# Designing a minibinder against a DUF664 domain-containing protein

The target is a DUF664 domain-containing protein.

Target sequence: MNPDVRRELIPRDEVLYLIGVLDGMKAKLLDAAEQWQLLDDTGRVPSTPAYADLIQHAAGAHTLAHGVVELAADFARSPHSTTRAGRAVLAHLATAATLSSNAPPRFTETAETALFLAGNPITNRYRANSMVLDHATARAYLRRTSESLGAAATELNNHLGLHQLFPTPSRQQSPPSPPPGPGTRRR

Starting binder: SIRKIYKKLERNLAVLAIGAQNPGYTPSQFDALREAFRYDARQALRDDGVNDDLRAALEAILRADDIPSLLRALRAAVDAAEAIENS

Nothing here was measured in a lab: every structure and every outcome is a computer prediction.

## The binder's helices and the loop between them

Problem 1. Gln21Tyr and Tyr39Met are made together. In the starting binder, Gln21 in helix 1 has no lasting contact with the target, while Tyr39 in helix 2 rests against target Leu30 and Glu147. What does the pair do?

Solution. It is expected to hurt binding, so the starting design stays. The variant cannot be placed reliably on the target, leaving no new contacts to read. Losing the aromatic ring at position 39 may matter, but the two edits cannot be judged separately.

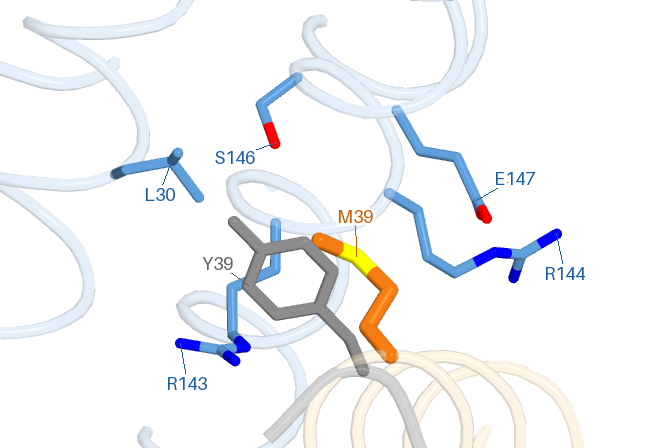
Tyr39Met is shown with the old side chain in gray, the new one in orange, and target residues including Leu30, Arg143 and Glu147 in blue. Dashes in these pictures mark polar contacts in a single prediction; the text counts only contacts that most of the models share.

Problem 2. Binder Glu10 in helix 1 only grazes target Asp41, and binder Asn22 in the loop only grazes target Asn129. What follows from Glu10Thr with Asn22Met?

Solution. The variant is predicted to bind far more tightly and becomes the best design so far. Thr10 settles against target Thr42, and Met22 reaches target Tyr126, Asn129, Ser130 and Leu133. Binder Arg11 and Tyr39 also pick up target Leu39 and Arg143, respectively, though binder Glu35 leaves target Arg144. Turning two marginal contacts into packing probably explains the gain, but neither edit can take the credit alone.

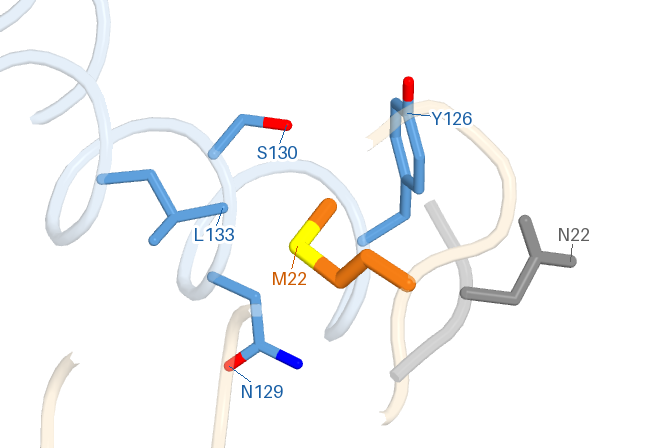
Asn22Met is shown with target Tyr126, Asn129, Ser130 and Leu133.

Problem 3. Binder Glu35 in helix 2 now lacks a steady partner. What happens when Glu35Asp keeps its charge but shortens it by one carbon?

Solution. This edit is predicted to improve binding and is carried forward. Asp35 forms a salt bridge with target Arg144, despite lying near the negative target Glu147, and binder Ala32 also meets Arg144. The shorter side chain probably holds its carboxylate in a better place for pairing.

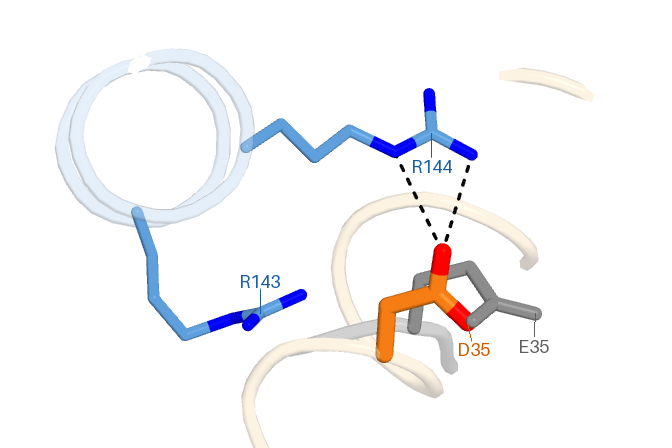
Glu35Asp appears beside target Arg143 and Arg144.

Problem 4. In the best design so far, binder Tyr39 lies against target Leu30 and Arg143. How does Tyr39Arg fare?

Solution. Binding is predicted to be much weaker, and Tyr39 stays. No dependable bound arrangement emerges. A plausible reason is that the ring suits Leu30 and the flat face of Arg143, which would also fit the earlier methionine trial. Arginine additionally brings a positive charge toward another.

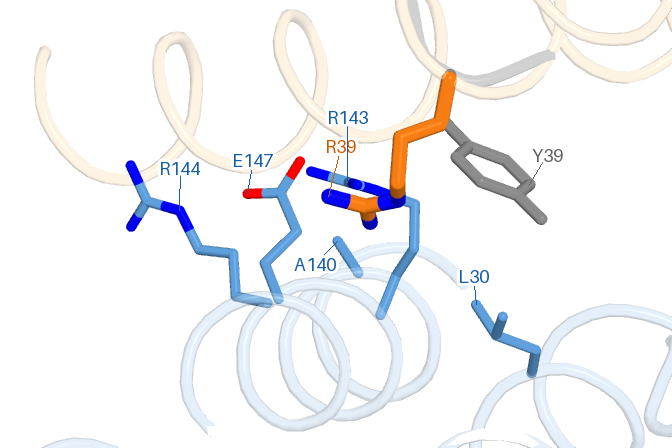
Tyr39Arg is laid onto the earlier design's pose, near target Leu30, Arg143, Arg144 and Glu147.

## Facing the target's loop and Ala136

Problem 5. Binder Arg11 in helix 1 hydrogen-bonds to target Gln37, lies along target Gln37, Leu39 and Asp40, and forms a salt bridge with target Asp41. What is the effect of Arg11Ile?

Solution. The edit is predicted to impair binding and is dropped. Of those partners, Ile11 keeps only Leu39. Binder Ser28 gains a hydrogen bond to target Tyr141 and binder Gln29 packs against target Thr137, but these apparently cannot replace the reach and charge of arginine at this acidic loop.

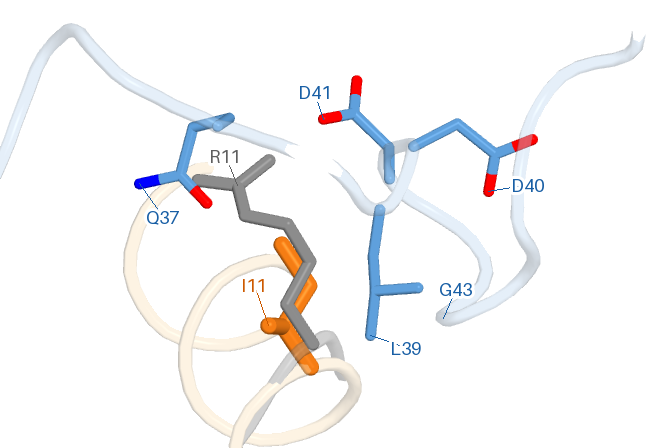
Arg11Ile is shown with target Gln37, Leu39, Asp40 and Asp41.

Problem 6. Binder Leu33 in helix 2 sits against target Ala136. What comes of the larger side chain in Leu33Tyr?

Solution. It is expected to hurt binding greatly, so leucine remains. Tyr33 touches target Leu133, Ala136 and Thr137, and hydrogen-bonds to Thr137 and the backbone of Leu133. However, binder Gln29 loses its own hydrogen bond to Thr137, and binder Ala32 parts from target Arg144. The ring may crowd its neighbors, so added contacts need not mean a better fit.

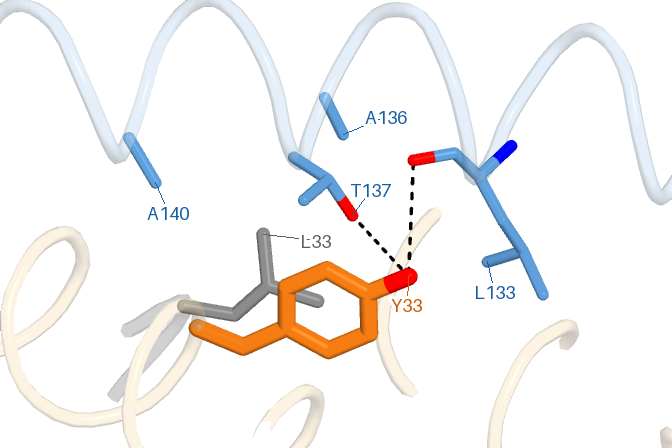
Leu33Tyr appears among target Leu133, Ala136, Thr137 and Ala140.

Problem 7. Binder Thr10 is in contact with target Thr42. How does Thr10Gln change things?

Solution. The variant is predicted to bind more weakly and is set aside. Gln10 merely brushes target Asp41, Thr42 and Gly43. The original glutamate also made little contact, suggesting that compact threonine fits this loop better than a long polar side chain does.

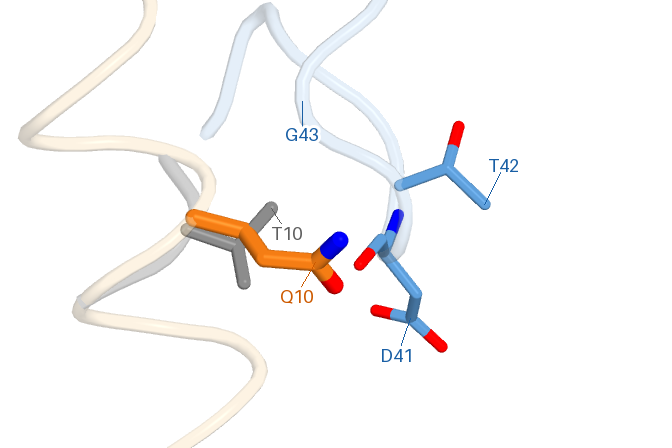
Thr10Gln is shown beside target Asp41, Thr42 and Gly43.

## Along the target's helical surface

Problem 8. Binder Ile18 in helix 1 leans on target Asn129 and Val132, while binder Asp35 pairs with target Arg144. What do Ile18Ala and Asp35Ala do together?

Solution. They are predicted to diminish binding, and neither is kept. Ala18 still touches both partners, but Ala35 has no steady contact. Binder Gln29 and Ala32 also lose their links to target Thr137 and Arg144. The missing salt bridge is a likely contributor, though the smaller surface at position 18 could matter too.

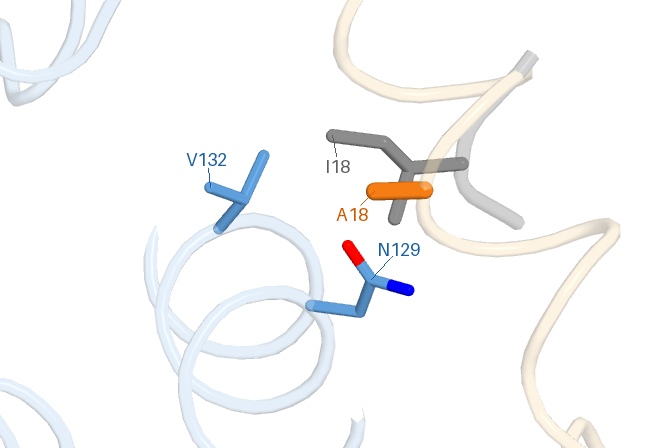
Ile18Ala is shown with target Asn129 and Val132.

Problem 9. Met22 in the binder's loop nestles among target Tyr126, Asn129, Ser130 and Leu133. What does the more polar Met22Gln do?

Solution. Predicted binding is about the same, and Met22 is retained. Gln22 packs against Tyr126, Asn129 and Leu133, and hydrogen-bonds to Asn129, Ser130 and the backbone of Tyr126. Binder Ala32 loses touch with target Arg144. This partly polar patch seems to accept either chemistry from a side chain of similar length.

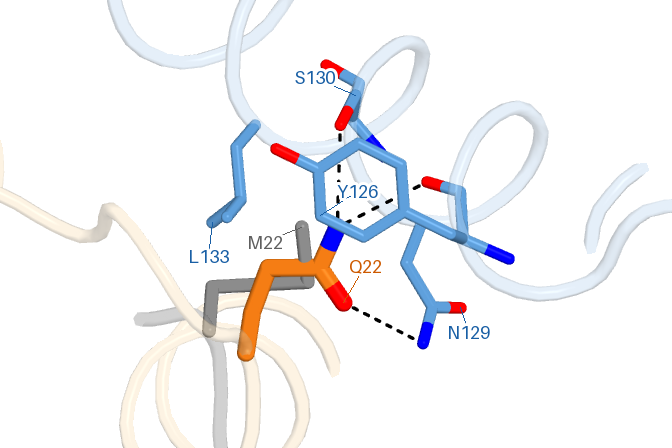
Met22Gln appears among target Tyr126, Asn129, Ser130 and Leu133.

Problem 10. In helix 2, binder Asp31 just skims target Arg144, and binder Ala36 sits on target Ala140. How do Asp31Tyr and Ala36Gln fare as a pair?

Solution. They are expected to make little difference and are not adopted. Tyr31 finds no steady partner, while Gln36 touches and hydrogen-bonds to target Arg143 in place of the Ala140 contact. Binder Ala32 again leaves Arg144. Gains and losses may cancel, but the effect of each edit is unknown.

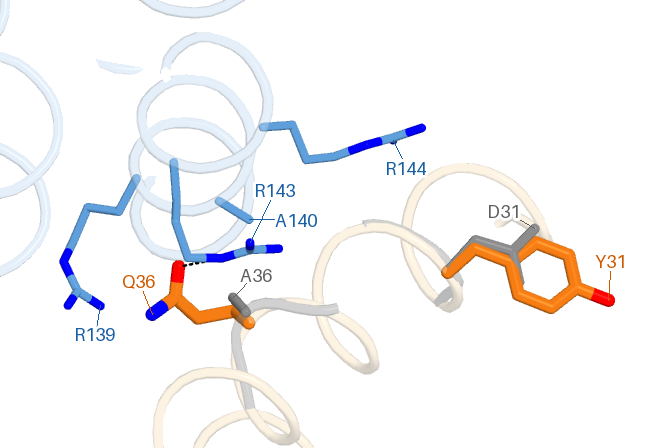
Ala36Gln and Asp31Tyr are shown with target Arg139, Ala140, Arg143 and Arg144.

Problem 11. Leu33Ser puts a small polar side chain where the binder's leucine meets target Ala136. What is the result?

Solution. This edit is predicted to impair binding severely and is discarded. The model offers no trustworthy placement of the binder. Serine probably leaves a nonpolar gap unfilled. Together with the tyrosine trial, this suggests that the site needs both the size and the hydrophobic character of leucine.

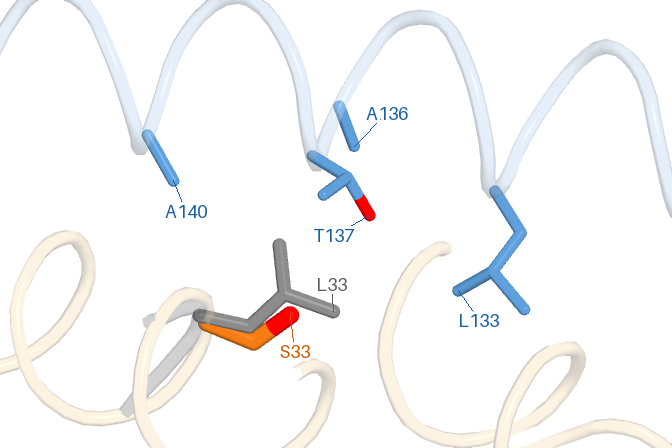
Leu33Ser is laid onto the earlier design's pose, beside target Leu133, Ala136, Thr137 and Ala140.

Problem 12. Binder Ile18 contacts target Asn129 and Val132. What happens when Ile18Phe makes it aromatic?

Solution. The variant is predicted to bind far more weakly, so Ile18 stays. Phe18 touches the same two residues. Binder Gln21 gains a hydrogen bond to Asn129, while binder Gln29 loses its bond to target Thr137. The ring may fit awkwardly, but the contacts do not explain so large a drop.

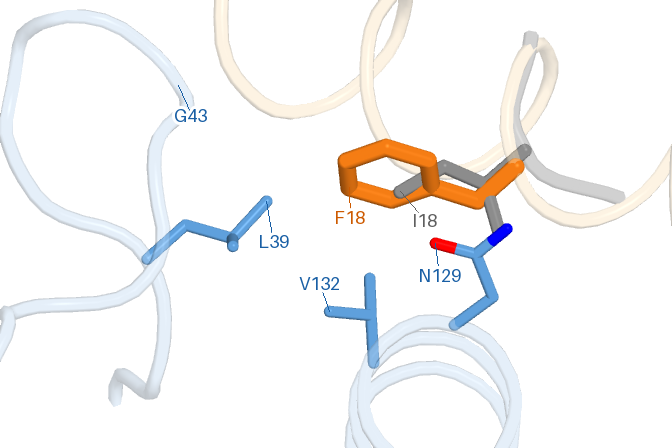
Ile18Phe is shown with target Leu39, Gly43, Asn129 and Val132.

## Around target Asp41 and Arg144

Problem 13. Binder Lys7 in helix 1 lies against target Asp41 and forms a salt bridge with it. What does Lys7Arg do?

Solution. No real change in binding is predicted, and lysine remains. Arg7 makes the same contacts, so either positive side chain appears to serve.

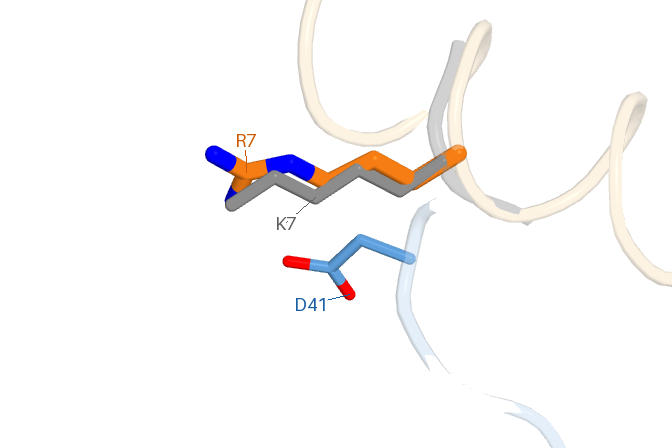
Lys7Arg appears next to target Asp41.

Problem 14. Binder Ser28 in helix 2 makes only glancing contact with target Tyr141. How does Ser28Met fare?

Solution. It is expected neither to help nor to hurt, and serine is kept. Met28 hardly reaches Tyr141 either, so its extra nonpolar surface probably goes unused.

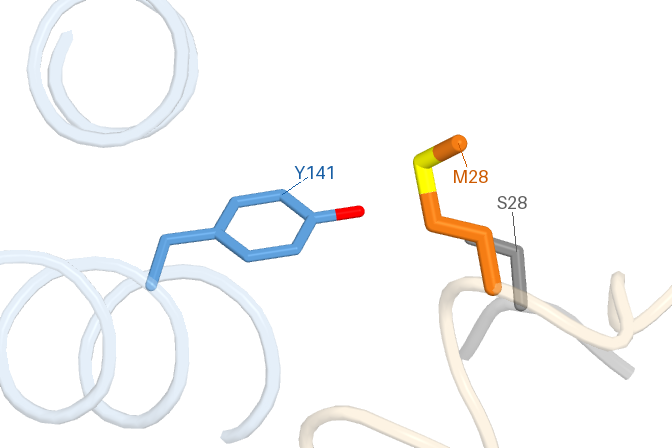
Ser28Met is shown near target Tyr141.

Problem 15. Binder Asp35 forms a salt bridge with target Arg144 while sitting close to the like charge of target Glu147. What follows from Asp35Tyr?

Solution. The edit is predicted to diminish binding and is not retained. Tyr35 rests against Arg144 without a salt bridge, and binder Gln29 and Ala32 lose their links to target Thr137 and Arg144. Alongside the glutamate and alanine variants, this suggests that a well-placed negative charge is worth more here than packing or relief from repulsion.

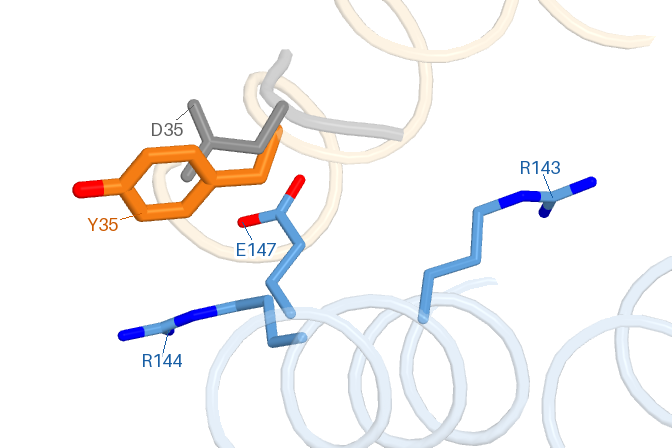
Asp35Tyr appears with target Arg143, Arg144 and Glu147.

Problem 16. Binder Ala14 in helix 1 sits against Gly43 in the target's loop. What is the effect of Ala14Asp?

Solution. It is expected to hurt binding badly, so alanine stays. No reliable complex is predicted. Glycine allows a close approach to the backbone, and there is probably little room there for a charged group that needs water, especially near target Asp40 and Asp41.

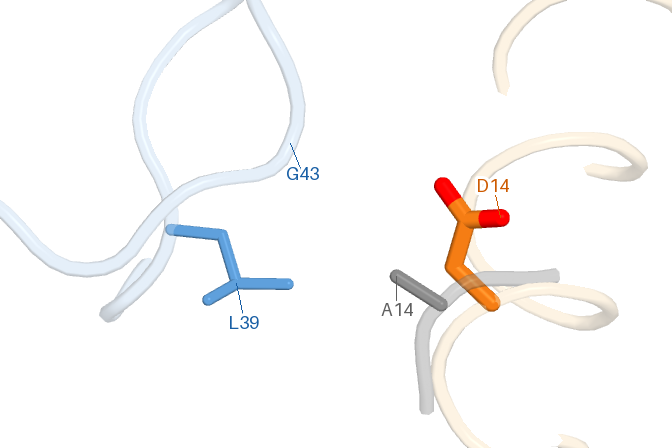
Ala14Asp is shown with target Leu39 and Gly43.

Problem 17. Binder Ala32 in helix 2 touches target Arg144. What comes of Ala32Leu?

Solution. This edit is predicted to boost binding and is kept. Leu32 holds on to Arg144 and also reaches target Ala140 and Tyr141. It probably fills space that alanine left open, burying more nonpolar surface.

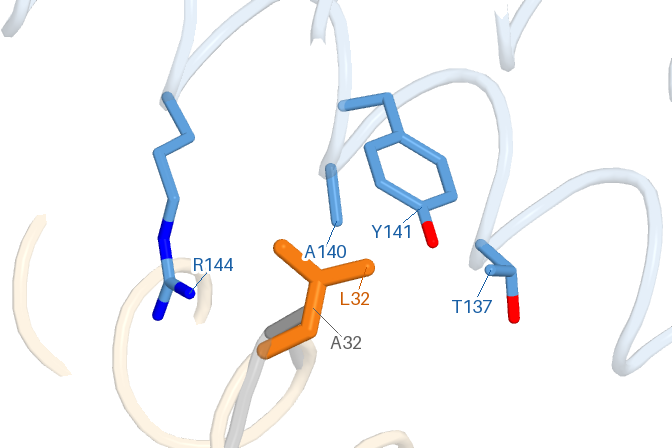
Ala32Leu appears among target Thr137, Ala140, Tyr141 and Arg144.

## The whole interface

The best design of the series carries Glu10Thr, Asn22Met, Ala32Leu and Glu35Asp, and is predicted to bind far more tightly than the start.

Final binder: SIRKIYKKLTRNLAVLAIGAQMPGYTPSQFDLLRDAFRYDARQALRDDGVNDDLRAALEAILRADDIPSLLRALRAAVDAAEAIENS

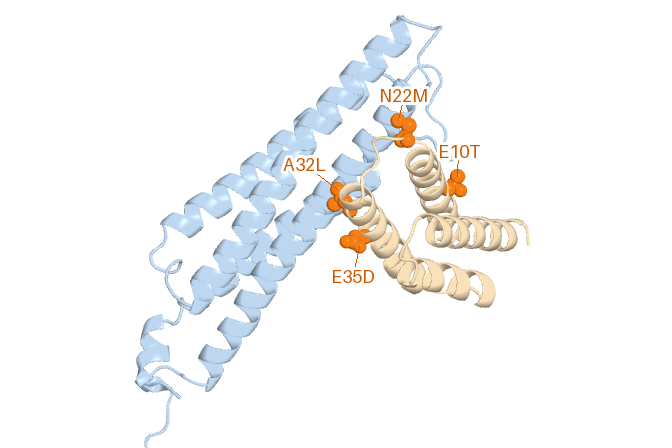
The final complex is shown with the target in pale blue, the binder in pale orange, and the side chains that differ from the start as orange spheres.

In binder helix 1, the predictions favor positive charge facing target Asp41: lysine or arginine at position 7, and arginine at 11. They favor compact residues against the target's loop, with threonine at 10 and alanine at 14, and isoleucine at 18 against target Asn129 and Val132. In the binder's loop, either methionine or glutamine at 22 spans the patch from target Tyr126 to Leu133.

In helix 2, the predictions favor leucines at 32 and 33 over the surface around target Ala136, Ala140 and Tyr141. They also favor aspartate at 35 to pair with target Arg144, and tyrosine at 39 against target Leu30 and Arg143.

The changes to avoid most, by these predictions, are a negative charge at binder position 14, a positive charge at 39, aromatic bulk at 18 or 33, and a small polar residue at 33. Giving up the salt bridge at 11 or 35 is also expected to hurt.